Reading an Interface Swap by Swap: A Minibinder Against an Arm DNA-Binding Domain Protein

What does an exposed tryptophan ask of a neighbour? The site studied here has one, on a helix near the end of the target chain, and its broad, greasy ring is the most distinctive feature of the surface. The target is an Arm DNA-binding domain-containing protein from Alphaproteobacteria, and the sequence shown may be one domain of it.

Target sequence: MAGSRHGLTARKVETAPPGKYEDGHGLRLVVSTGGARRWVYRYMRDGRRMEMGLGSASAIGLAEARELAGDARRVLTKGGDPLAVRRAERAAALEIDRFGDFAQKLIDSIEEGFRNAKHRAQWRSTLVAYAVPIWSKRLSEIDTDDVLQCLTPIWQKKP

The binder is a minibinder of 64 residues, with three helices joined by loops.

Starting binder sequence: MPRFPWAALLLPIMIIGGGSEDDPEHFRDAAREYLGLPEDDDDSELRAEYREVVRRLEERARRR

In silico complex, binder last:
């Protein structure tokens, strides 16, 4: 029972093959077939298993992931739902960001260190070229019609 | 709960995620991580928005 104090090590976080790896107390590392590494907090609520994303393992180290999982557990202990709280906070923050700010942050979070750096520049250039009409709009103001305006010119022309 | 702005997320996914040199699952997983969304693949809201966008794009493509 009191055996292992650590399910994972920093080395394993960096090198583990695709799969799901437990650290303990609900914290899990998920490595996708594409190589993305993510922290997930698993918990029970109302008899159901719940999973809450904590962030990319490339941006968040093991010690910080354990702290985030602990924060989520404290919300549960107080009767709340940490997934609902986190999601609402992130949704509110996204209402402040403009599309261009969001897109740059997303691309930066994806390409941290493992693929061709020129792809990141190409992705930014492509988004700017097609998303000019909404680039400075707030995320909360973007609707389906805005997306259609950006995509319509390229939908017919792409094979 | 306030509606998440799924429309704003679709544009990067549809423009970037179709590249053959990159892993589309990698892009989708990273976007889920950034937004703090559940890991499971059954995200019916995003999938519904995607289908609606595609349906409307195809209708526009049929018009002359």
């Amino acid at each position: 029972m009191a055996g292992s104090r650590h399910g994972l090590t920093a080395r394993k976080v960096e090198t583990a093959p695709p799969g799901k790896y437990e650290d303990g107390h609900g914290l899990r590392l998920v490595v996708s077939t594409g190589g993305a590494r993510r922290w997930v907090y698993r918990y029970m609520r109302d008899g159901r298993r719940m999973e809450m994303g904590l962030g990319s393992a490339s941006a968040i180290g093991l010690a910080e992931a354990r702290e985030l999982a602990g924060d989520a557990r404290r919300v549960l202990t107080k009767g709340g739902d940490p997934l609902a709280v986190r999601r609402a906070e992130r949704a509110a923050a996204l209402e402040i960001d403009r599309f261009g700010d969001f897109a740059q942050k997303l691309i930066d979070s994806i390409e941290e260190g493992f693929r061709n750096a020129k792809h990141r520049a190409q992705w930014r250039s492509t988004l700017v070229a097609y998303a000019v009409p909404i680039w400075s709009k707030r995320l909360s103001e973007i609707d389906t019609d805005d997306v259609l305006q950006c995509l319509t010119p390229i939908w017919q022309k792409k094979p | 709960m306030p509606r998440f702005p799924w429309a704003a997320l679709l544009l990067p996914i549809m423009i970037i995620g179709g590249g053959s040199e990159d892993d589309p699952e990698h892009f989708r997983d990273a976007a889920r991580e950034y937004l703090g969304l559940p890991e499971d693949d059954d995200d019916s809201e995003l999938r519904a928005e995607y289908r609606e966008v595609v349906r409307r794009l195809e209708e526009r493509a049929r018009r002359r």

The tryptophan is W155 of the target. Around it lie target L148, L151 and T152. Further along come the greasy side chains of F99, F102 and L127, and beyond them a more polar edge with R38, E51, R87 and R90. Structures and outcomes alike are computed here, not measured at the bench. Each step tries its swaps on the template, which is the best design so far, and a set of swaps is carried forward only if the prediction favors it.

1. Problem: The starting design is the template. In the binder's first helix, M14 rests on target L151. In the loop after helix 2, E39 forms a salt bridge with target R38 but also sits near the like charge of E51. In helix 3, V53 only grazes T144, V147, L148 and L151. Is the M14R, E39H, V53F variant worth pursuing for predicted binding?
Solution: No, it is predicted to bind worse, and the template stays. The model gives no pose reliable enough to read new contacts from. One possible reason is that M14R puts a charge beside greasy L151, but the three swaps are not separated.

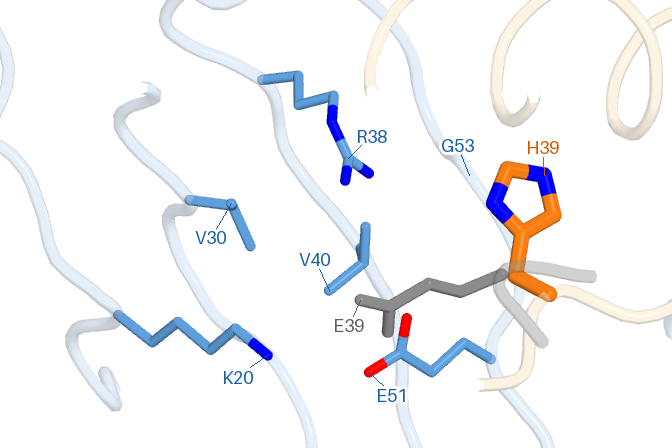
Close-up of E39H, with the old side chain in gray, the new one in orange and target residues, including R38 and E51, in blue. The close-ups each come from a single predicted structure, whose polar contacts are dashed; the description keeps to bonds found in a majority of the models.

2. Problem: From the same template, E39 and D40 change in the loop, and E58 changes in helix 3. E39 has the contacts just described, D40 has no steady partner, and E58 only brushes target W155. Briefly: E39A, D40N, E58D and predicted binding?
Solution: Improves it. All three swaps enter the template. A39 now pairs backbone to backbone with target E51, N40 also rests against E51, and D58 hydrogen-bonds to W155. A likely reason is that removing two negative charges near E51 eases repulsion, though D58 may contribute as well.

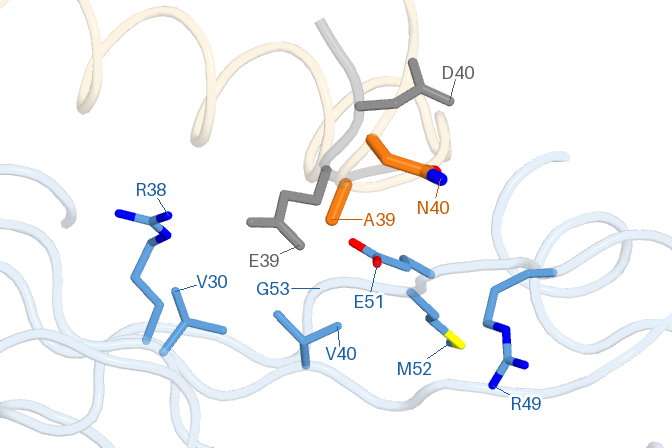
Close-up of E39A and D40N beside target R38, R49 and E51.

3. Problem: D23, in the binder's second helix, has no steady contact. P38, in the loop that follows, sits against target L83. Is predicted binding better after D23R and P38E, or not?
Solution: Not. It's worse, by prediction, and the template stays. R23 still finds no partner, and E38 now only grazes L83. Elsewhere, the binder's H26 loses target I110 and D29 loses R38. A charged glutamate is probably a poorer match for leucine than proline is, but D23R may share the blame.

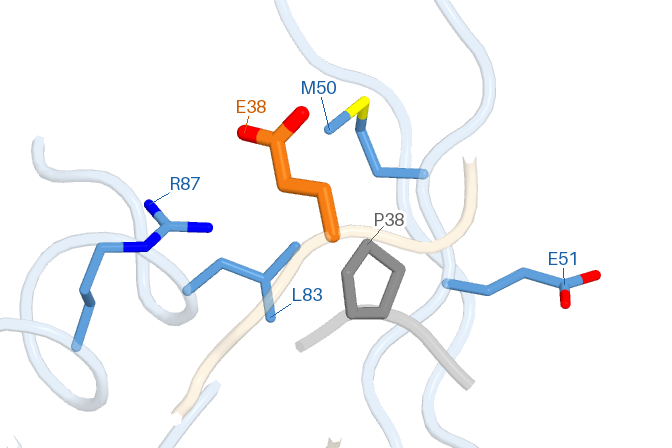
Close-up of P38E beside target L83 and R87.

4. Problem: I13 in helix 1 has no steady contact. L57 in helix 3 is buried among target L148, L151, T152 and W155. Here is one for the room: do I13K and L57N make the binder stick better to the target, as modelled?
Solution: No, they are predicted to make binding worse, and the template stays. K13 touches nothing steadily. N57 keeps L148 and W155 but loses L151 and T152, and the neighbouring D58 loses its hydrogen bond to W155. The likely reason is that a polar side chain suits this greasy pocket less well than leucine.

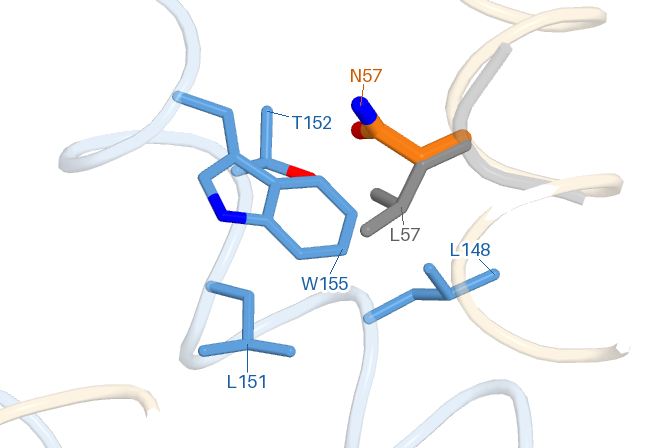
Close-up of L57N among target L148, L151, T152 and W155.

5. Problem: G17, at the end of helix 1, has no steady contact. G36, in the loop after helix 2, lies lightly near target L83, R86, R87 and R90. R60, in helix 3, rests on L148 and hydrogen-bonds to T152. Is the G17W, G36E, R60V variant worth pursuing for predicted binding?
Solution: No, it is expected to bind worse, and the template stays. The pose shifts. W17 reaches target A36 and R38, E36 hydrogen-bonds to T33, and V60 bonds to Q156 through its backbone. Meanwhile the binder's F27 loses L106 and I110. Valine's side chain cannot replace arginine's hydrogen bond, which may matter, but the contacts do not single out a cause.

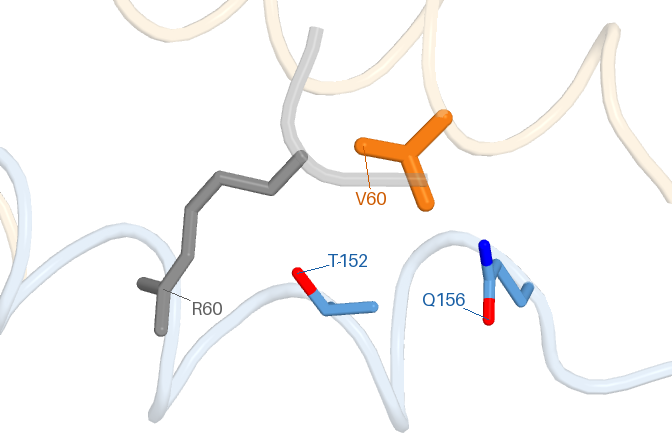
Close-up of R60V near target T152 and Q156, with the old binder laid onto the new pose.

6. Problem: S20, in the loop between helices 1 and 2, has no steady contact. D58, in helix 3, hydrogen-bonds to target W155. Briefly: S20Q, D58W and predicted binding?
Solution: Impairs it, by a large margin. The template stays. No trustworthy pose emerges, so the new contacts remain unknown. Tryptophan is far bulkier than aspartate and lacks its charge, so it may not fit where D58 sat, but S20Q came along too.

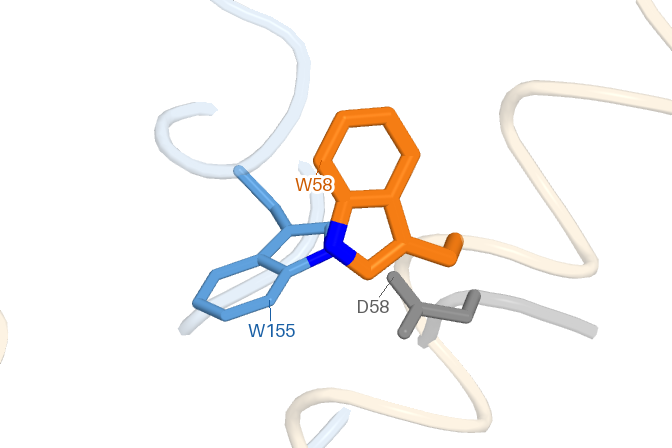
Close-up of D58W beside target W155, with the variant laid onto the earlier design's pose.

7. Problem: G17 still has no steady contact, and L37, in the loop after helix 2, only skims target L83 and R87. L57 sits among L148, L151, T152 and W155. Is predicted binding better after G17F, L37W and L57R, or not?
Solution: Not. It's much worse in the prediction, and the template stays. Again the model offers no dependable pose. The likeliest trouble is L57R, which would push a positive charge into a mostly greasy pocket, although the two aromatic swaps cannot be cleared.

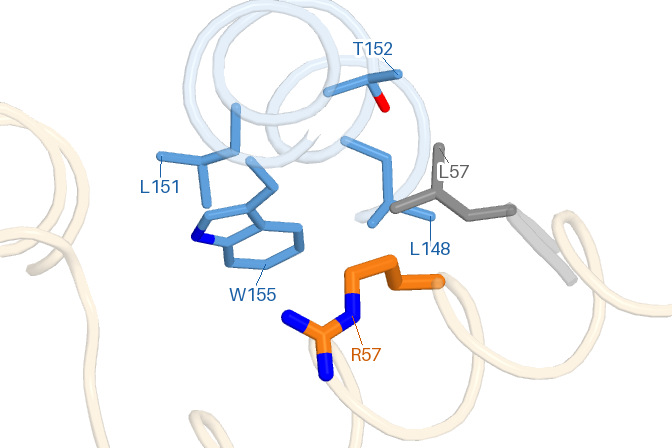
Close-up of L57R among target L148, L151, T152 and W155.

8. Problem: W6, at the start of helix 1, has no steady contact in this template. R56, in helix 3, forms a salt bridge with target D145 and lies against L148. What is your view: do W6L and R56F make the binder stick better, as modelled?
Solution: No, they are predicted to make binding worse, and the template stays. L6 also lacks a partner. F56 keeps L148 and adds T144 but gives up the salt bridge, while the binder's P12 gains F99. With contacts both lost and gained, the cause stays open.

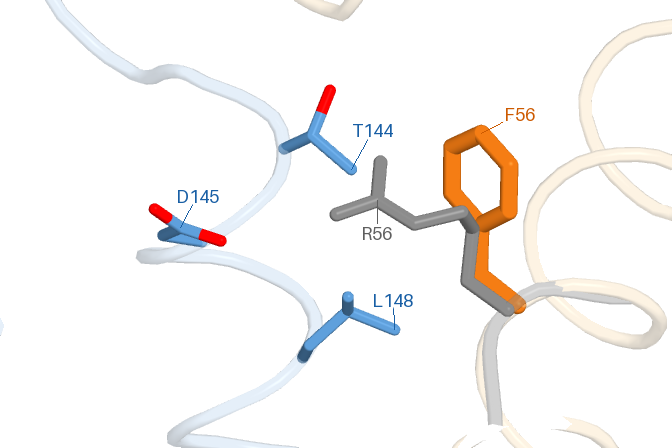
Close-up of R56F beside target T144, D145 and L148.

9. Problem: Two swaps fall in helix 2. E33 hydrogen-bonds to target R90 through its backbone, and L35 lightly touches R87 and R90. Is the E33L, L35E variant worth pursuing for predicted binding?
Solution: No, it is predicted to bind far worse, and the template stays. There is no reliable pose to inspect. A glutamate near two arginines might have been expected to help, so the earlier contacts do not explain the size of the drop.

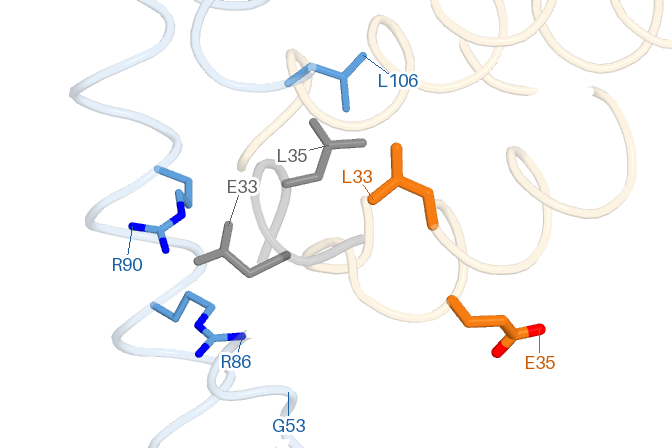
Close-up of E33L and L35E near target G53, R86 and R90, with the variant laid onto the earlier design's pose.

10. Problem: Y34, in helix 2, touches target L94, F102 and L139, hydrogen-bonds to D97, and bonds to R90 through its backbone. In the loop, A39 pairs with E51 backbone to backbone, and N40 rests on E51. Briefly: Y34E, A39E, N40D and predicted binding?
Solution: Impairs it. The template stays. E34 keeps only F102, while E39 and D40 have no steady partner. The binder's D29 also loses R38, and A30 loses L106. The swaps add three negative charges in a region that includes target D97 and E51, so repulsion is a reasonable suspect.

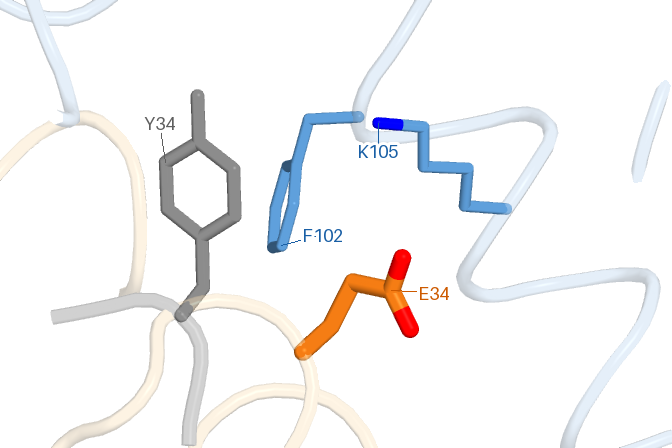
Close-up of Y34E near target F102 and K105, with the old binder laid onto the new pose.

11. Problem: P12, in helix 1, has no steady contact in this template. H26, in helix 2, rests on target I110. R56, in helix 3, has its salt bridge to D145 and its contact with L148. Is predicted binding better after P12V, H26D and R56E, or not?
Solution: Better, yes, according to the model. All three swaps join the template. V12 now meets L151 and W155, D26 lies lightly near S32, A36 and R38, and E56 keeps L148 without the salt bridge. The binder's L10 gains F99 and L127. Greasy valine against greasy neighbours is a plausible part of the gain, but no swap is isolated.

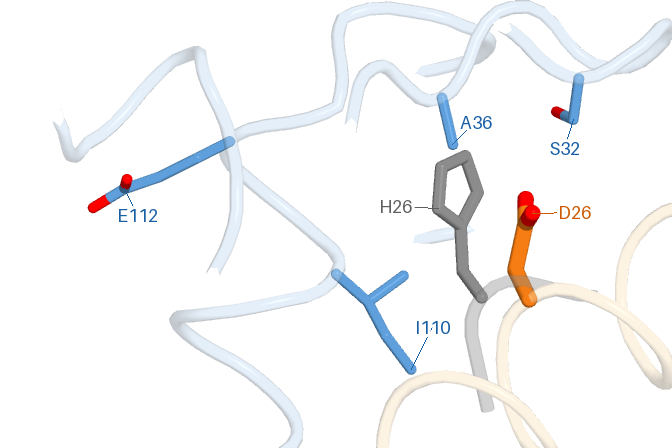
Close-up of H26D near target S32, A36 and I110.

12. Problem: In the new template, L37 in the loop rests on target R87, and V54 in helix 3 rests on W155. Next question: do L37E and V54I make the binder stick better, as modelled?
Solution: No, they are predicted to make binding worse, and the template stays. E37 barely meets R87 despite its opposite charge, while I54 keeps W155. The pose shifts, and the binder's R3 and P5 both lose T144. Those losses may explain the result better than either swapped side chain does.

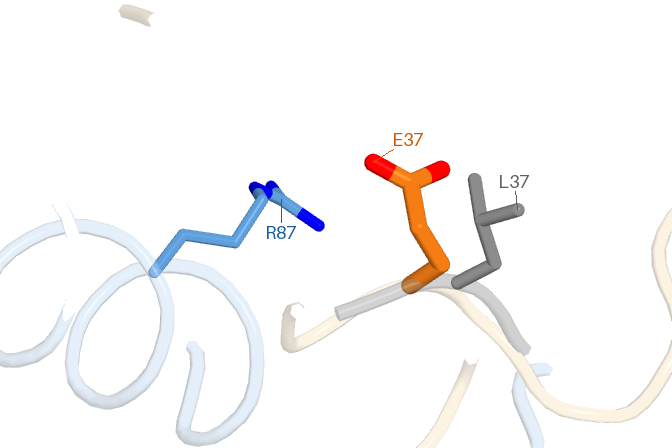
Close-up of L37E beside target R87.

13. Problem: W6 is now well buried, touching target L94, F99, F102, L139 and I142. L10, one turn along helix 1, meets F99, F102, L106 and L127. A61, in helix 3, grazes W155 and K157. Is the W6Y, L10M, A61V variant worth pursuing for predicted binding?
Solution: No, it is predicted to bind worse, and the template stays. The pose shifts, and neither Y6 nor M10 has a steady partner. V61, by contrast, settles against W155 and Q156. The lost greasy contacts in helix 1 probably outweigh that gain.

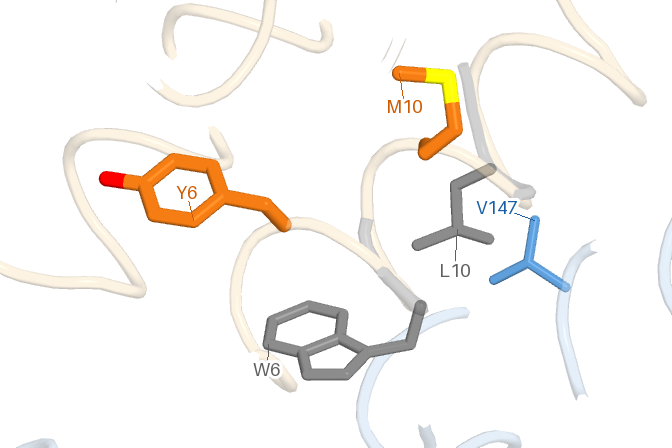
Close-up of W6Y and L10M near target V147, with the old binder laid onto the new pose.

14. Problem: W6Y and L10M return, giving up the same contacts, now with G17L at the end of helix 1, where G17 touches nothing steadily. Briefly: W6Y, L10M, G17L and predicted binding?
Solution: Impairs it, and badly. The template stays. Y6 only brushes target R87, while M10 and L17 find no steady partner. The pose shifts again. Losing the greasy contacts of W6 and L10 is again the likely reason, but the contacts do not show why the drop is so large.

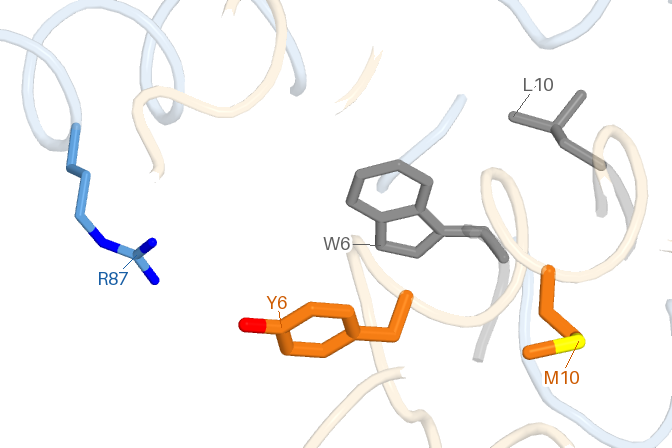
Close-up of W6Y and L10M near target R87, with the old binder laid onto the new pose.

15. Problem: This time W6Y comes with P2I, at the binder's first loop, where P2 has no steady contact. W6 still touches target L94, F99, F102, L139 and I142. Is predicted binding better after P2I and W6Y, or not?
Solution: Not. It's worse, by prediction, and the template stays. Neither I2 nor Y6 finds a steady partner, and the pose shifts. Since P2 had no contact to lose, W6Y is the stronger suspect: tyrosine is smaller and more polar than tryptophan.

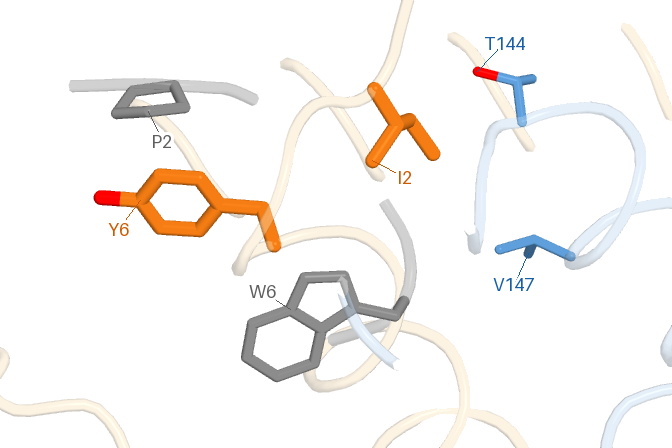
Close-up of W6Y and P2I near target T144 and V147, with the old binder laid onto the new pose.

16. Problem: Y34 keeps its contacts with target L94, F102, L139, D97 and R90. N40's side chain hydrogen-bonds to the backbone of R49 and rests on E51. Consider the pair: do Y34I and N40T make the binder stick better, as modelled?
Solution: No, they are predicted to make binding much worse, and the template stays. I34 meets F102 and L106, but T40 has no steady contact, and the pose shifts. Isoleucine is greasy enough for the phenylalanine but cannot hydrogen-bond to D97 through its side chain, a likely part of the loss alongside N40T.

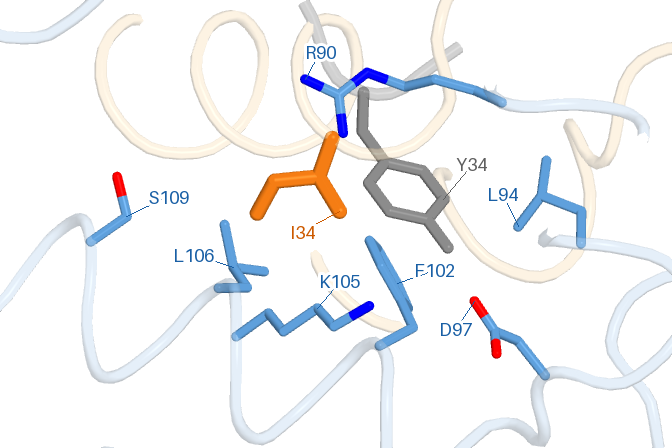
Close-up of Y34I near target L94, D97, F102 and L106.

17. Problem: W6 has its five greasy contacts. L9, also in helix 1, touches target F99, I134, V147, C150 and L151. A39, in the loop, meets V40 and pairs with E51. Is the W6L, L9V, A39F variant worth pursuing for predicted binding?
Solution: No, it is expected to bind worse, and the template stays. L6 has no steady partner, and V9 touches only F102. F39 keeps the backbone pairing and spreads over R38, V40, E51 and G53. The likely reason is that the smaller side chains in helix 1 fill less of the greasy site.

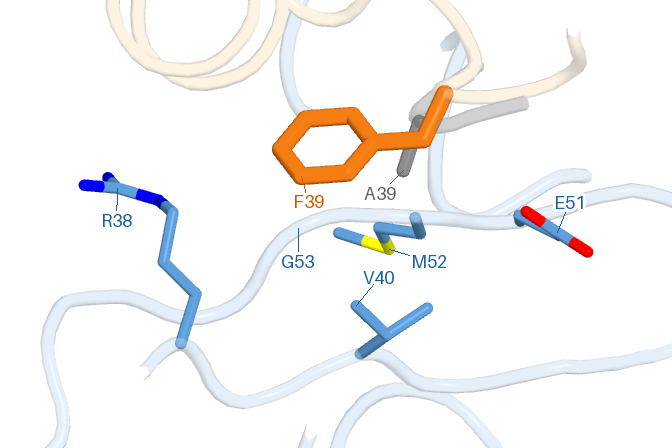
Close-up of A39F beside target R38, V40, E51 and G53.

18. Problem: At the far end of the binder, A61 in helix 3 grazes target W155 and K157, and R64 in the closing loop lightly touches T152 and W155. Briefly: A61V, R64Q and predicted binding?
Solution: Improves it. Both swaps enter the template. V61 settles against W155 and Q156, and Q64 hydrogen-bonds to Q156. The binder's D26 also gains a hydrogen bond to S32. A larger greasy side chain beside the tryptophan is a likely contributor, though the two swaps are not separated.

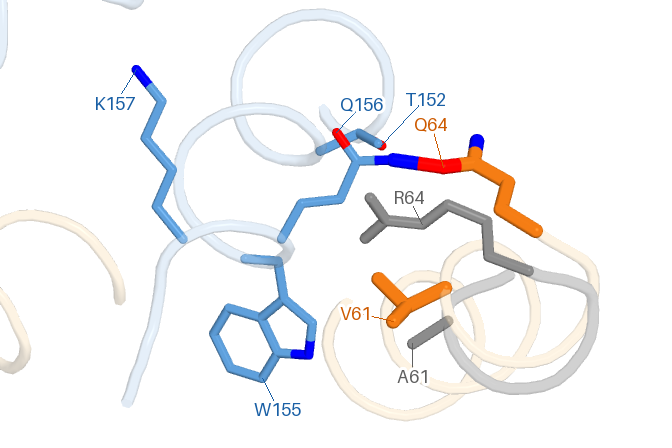
Close-up of A61V and R64Q near target T152, W155 and Q156.

19. Problem: L10 in helix 1 touches target F99, F102 and L127. D26 in helix 2 hydrogen-bonds to S32, rests on A36 and forms a salt bridge with R115. L37 in the loop only skims L83 and R87. Is predicted binding better after L10I, D26E and L37F, or not?
Solution: Not. It's far worse in the prediction, and the template stays. I10 has no steady partner, E26 keeps A36 but loses S32 and R115, and F37 barely meets L83. The pose shifts. Glutamate carries the same charge as aspartate but is longer, so D26's polar contacts may depend on length, though L10I may matter as much.

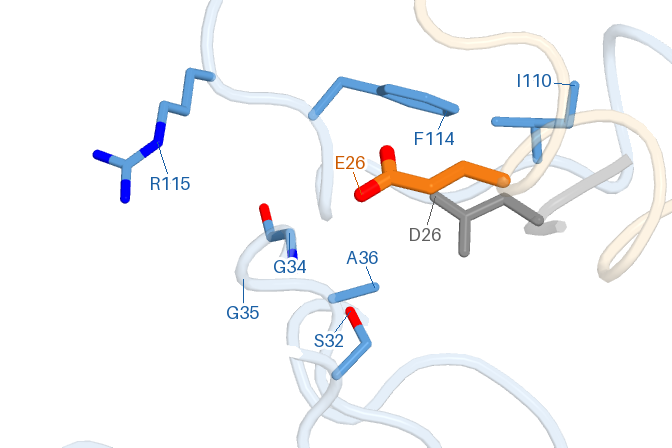
Close-up of D26E near target S32, A36, F114 and R115.

The best design overall is therefore the template from step 18. It carries E39A, D40N, E58D, P12V, H26D, R56E, A61V and R64Q, and it is predicted to bind far better than the starting design.

Final binder sequence: MPRFPWAALLLVIMIIGGGSEDDPEDFRDAAREYLGLPANDDDSELRAEYREVVRELDERVRRQ

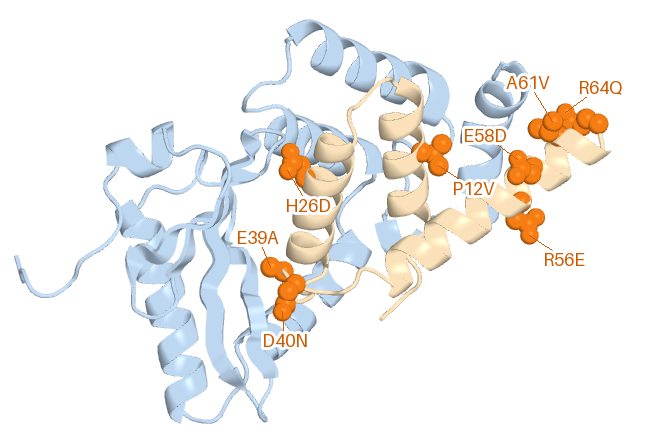
The whole final complex, with the target in pale blue, the binder in pale orange and the side chains that differ from the start as orange spheres.

What does this target want from a binder? The predictions favor a greasy first helix: W6, L9 and L10 against F99, F102 and their neighbours, with V12 reaching L151 and W155. Every set that made W6 or L10 smaller or more polar fared worse, though never as a lone swap. In helix 3, they favor leucine at 57, since both asparagine and arginine appeared in losing sets, with V61 beside W155 and a small acid, D58, bonding to the same tryptophan.

The polar edge asks for more exact partners. Y34 combines greasy contact with a hydrogen bond to D97, and neither glutamate nor isoleucine held its place in the sets tried. D26 serves S32 and R115. Near E51, a small uncharged A39 and a polar N40 look better than acids. Position 56 is less clear: glutamate arrived in a winning set and phenylalanine in a losing one, so the salt bridge to D145 from that position does not seem essential, especially as R60 makes one in the final model.

What should be avoided, then? The predictions advise against charge in the greasy pocket, extra acids near E51, and trimming the large side chains of helix 1. They also warn that new contacts alone are no promise: several sets gained some and still lost ground.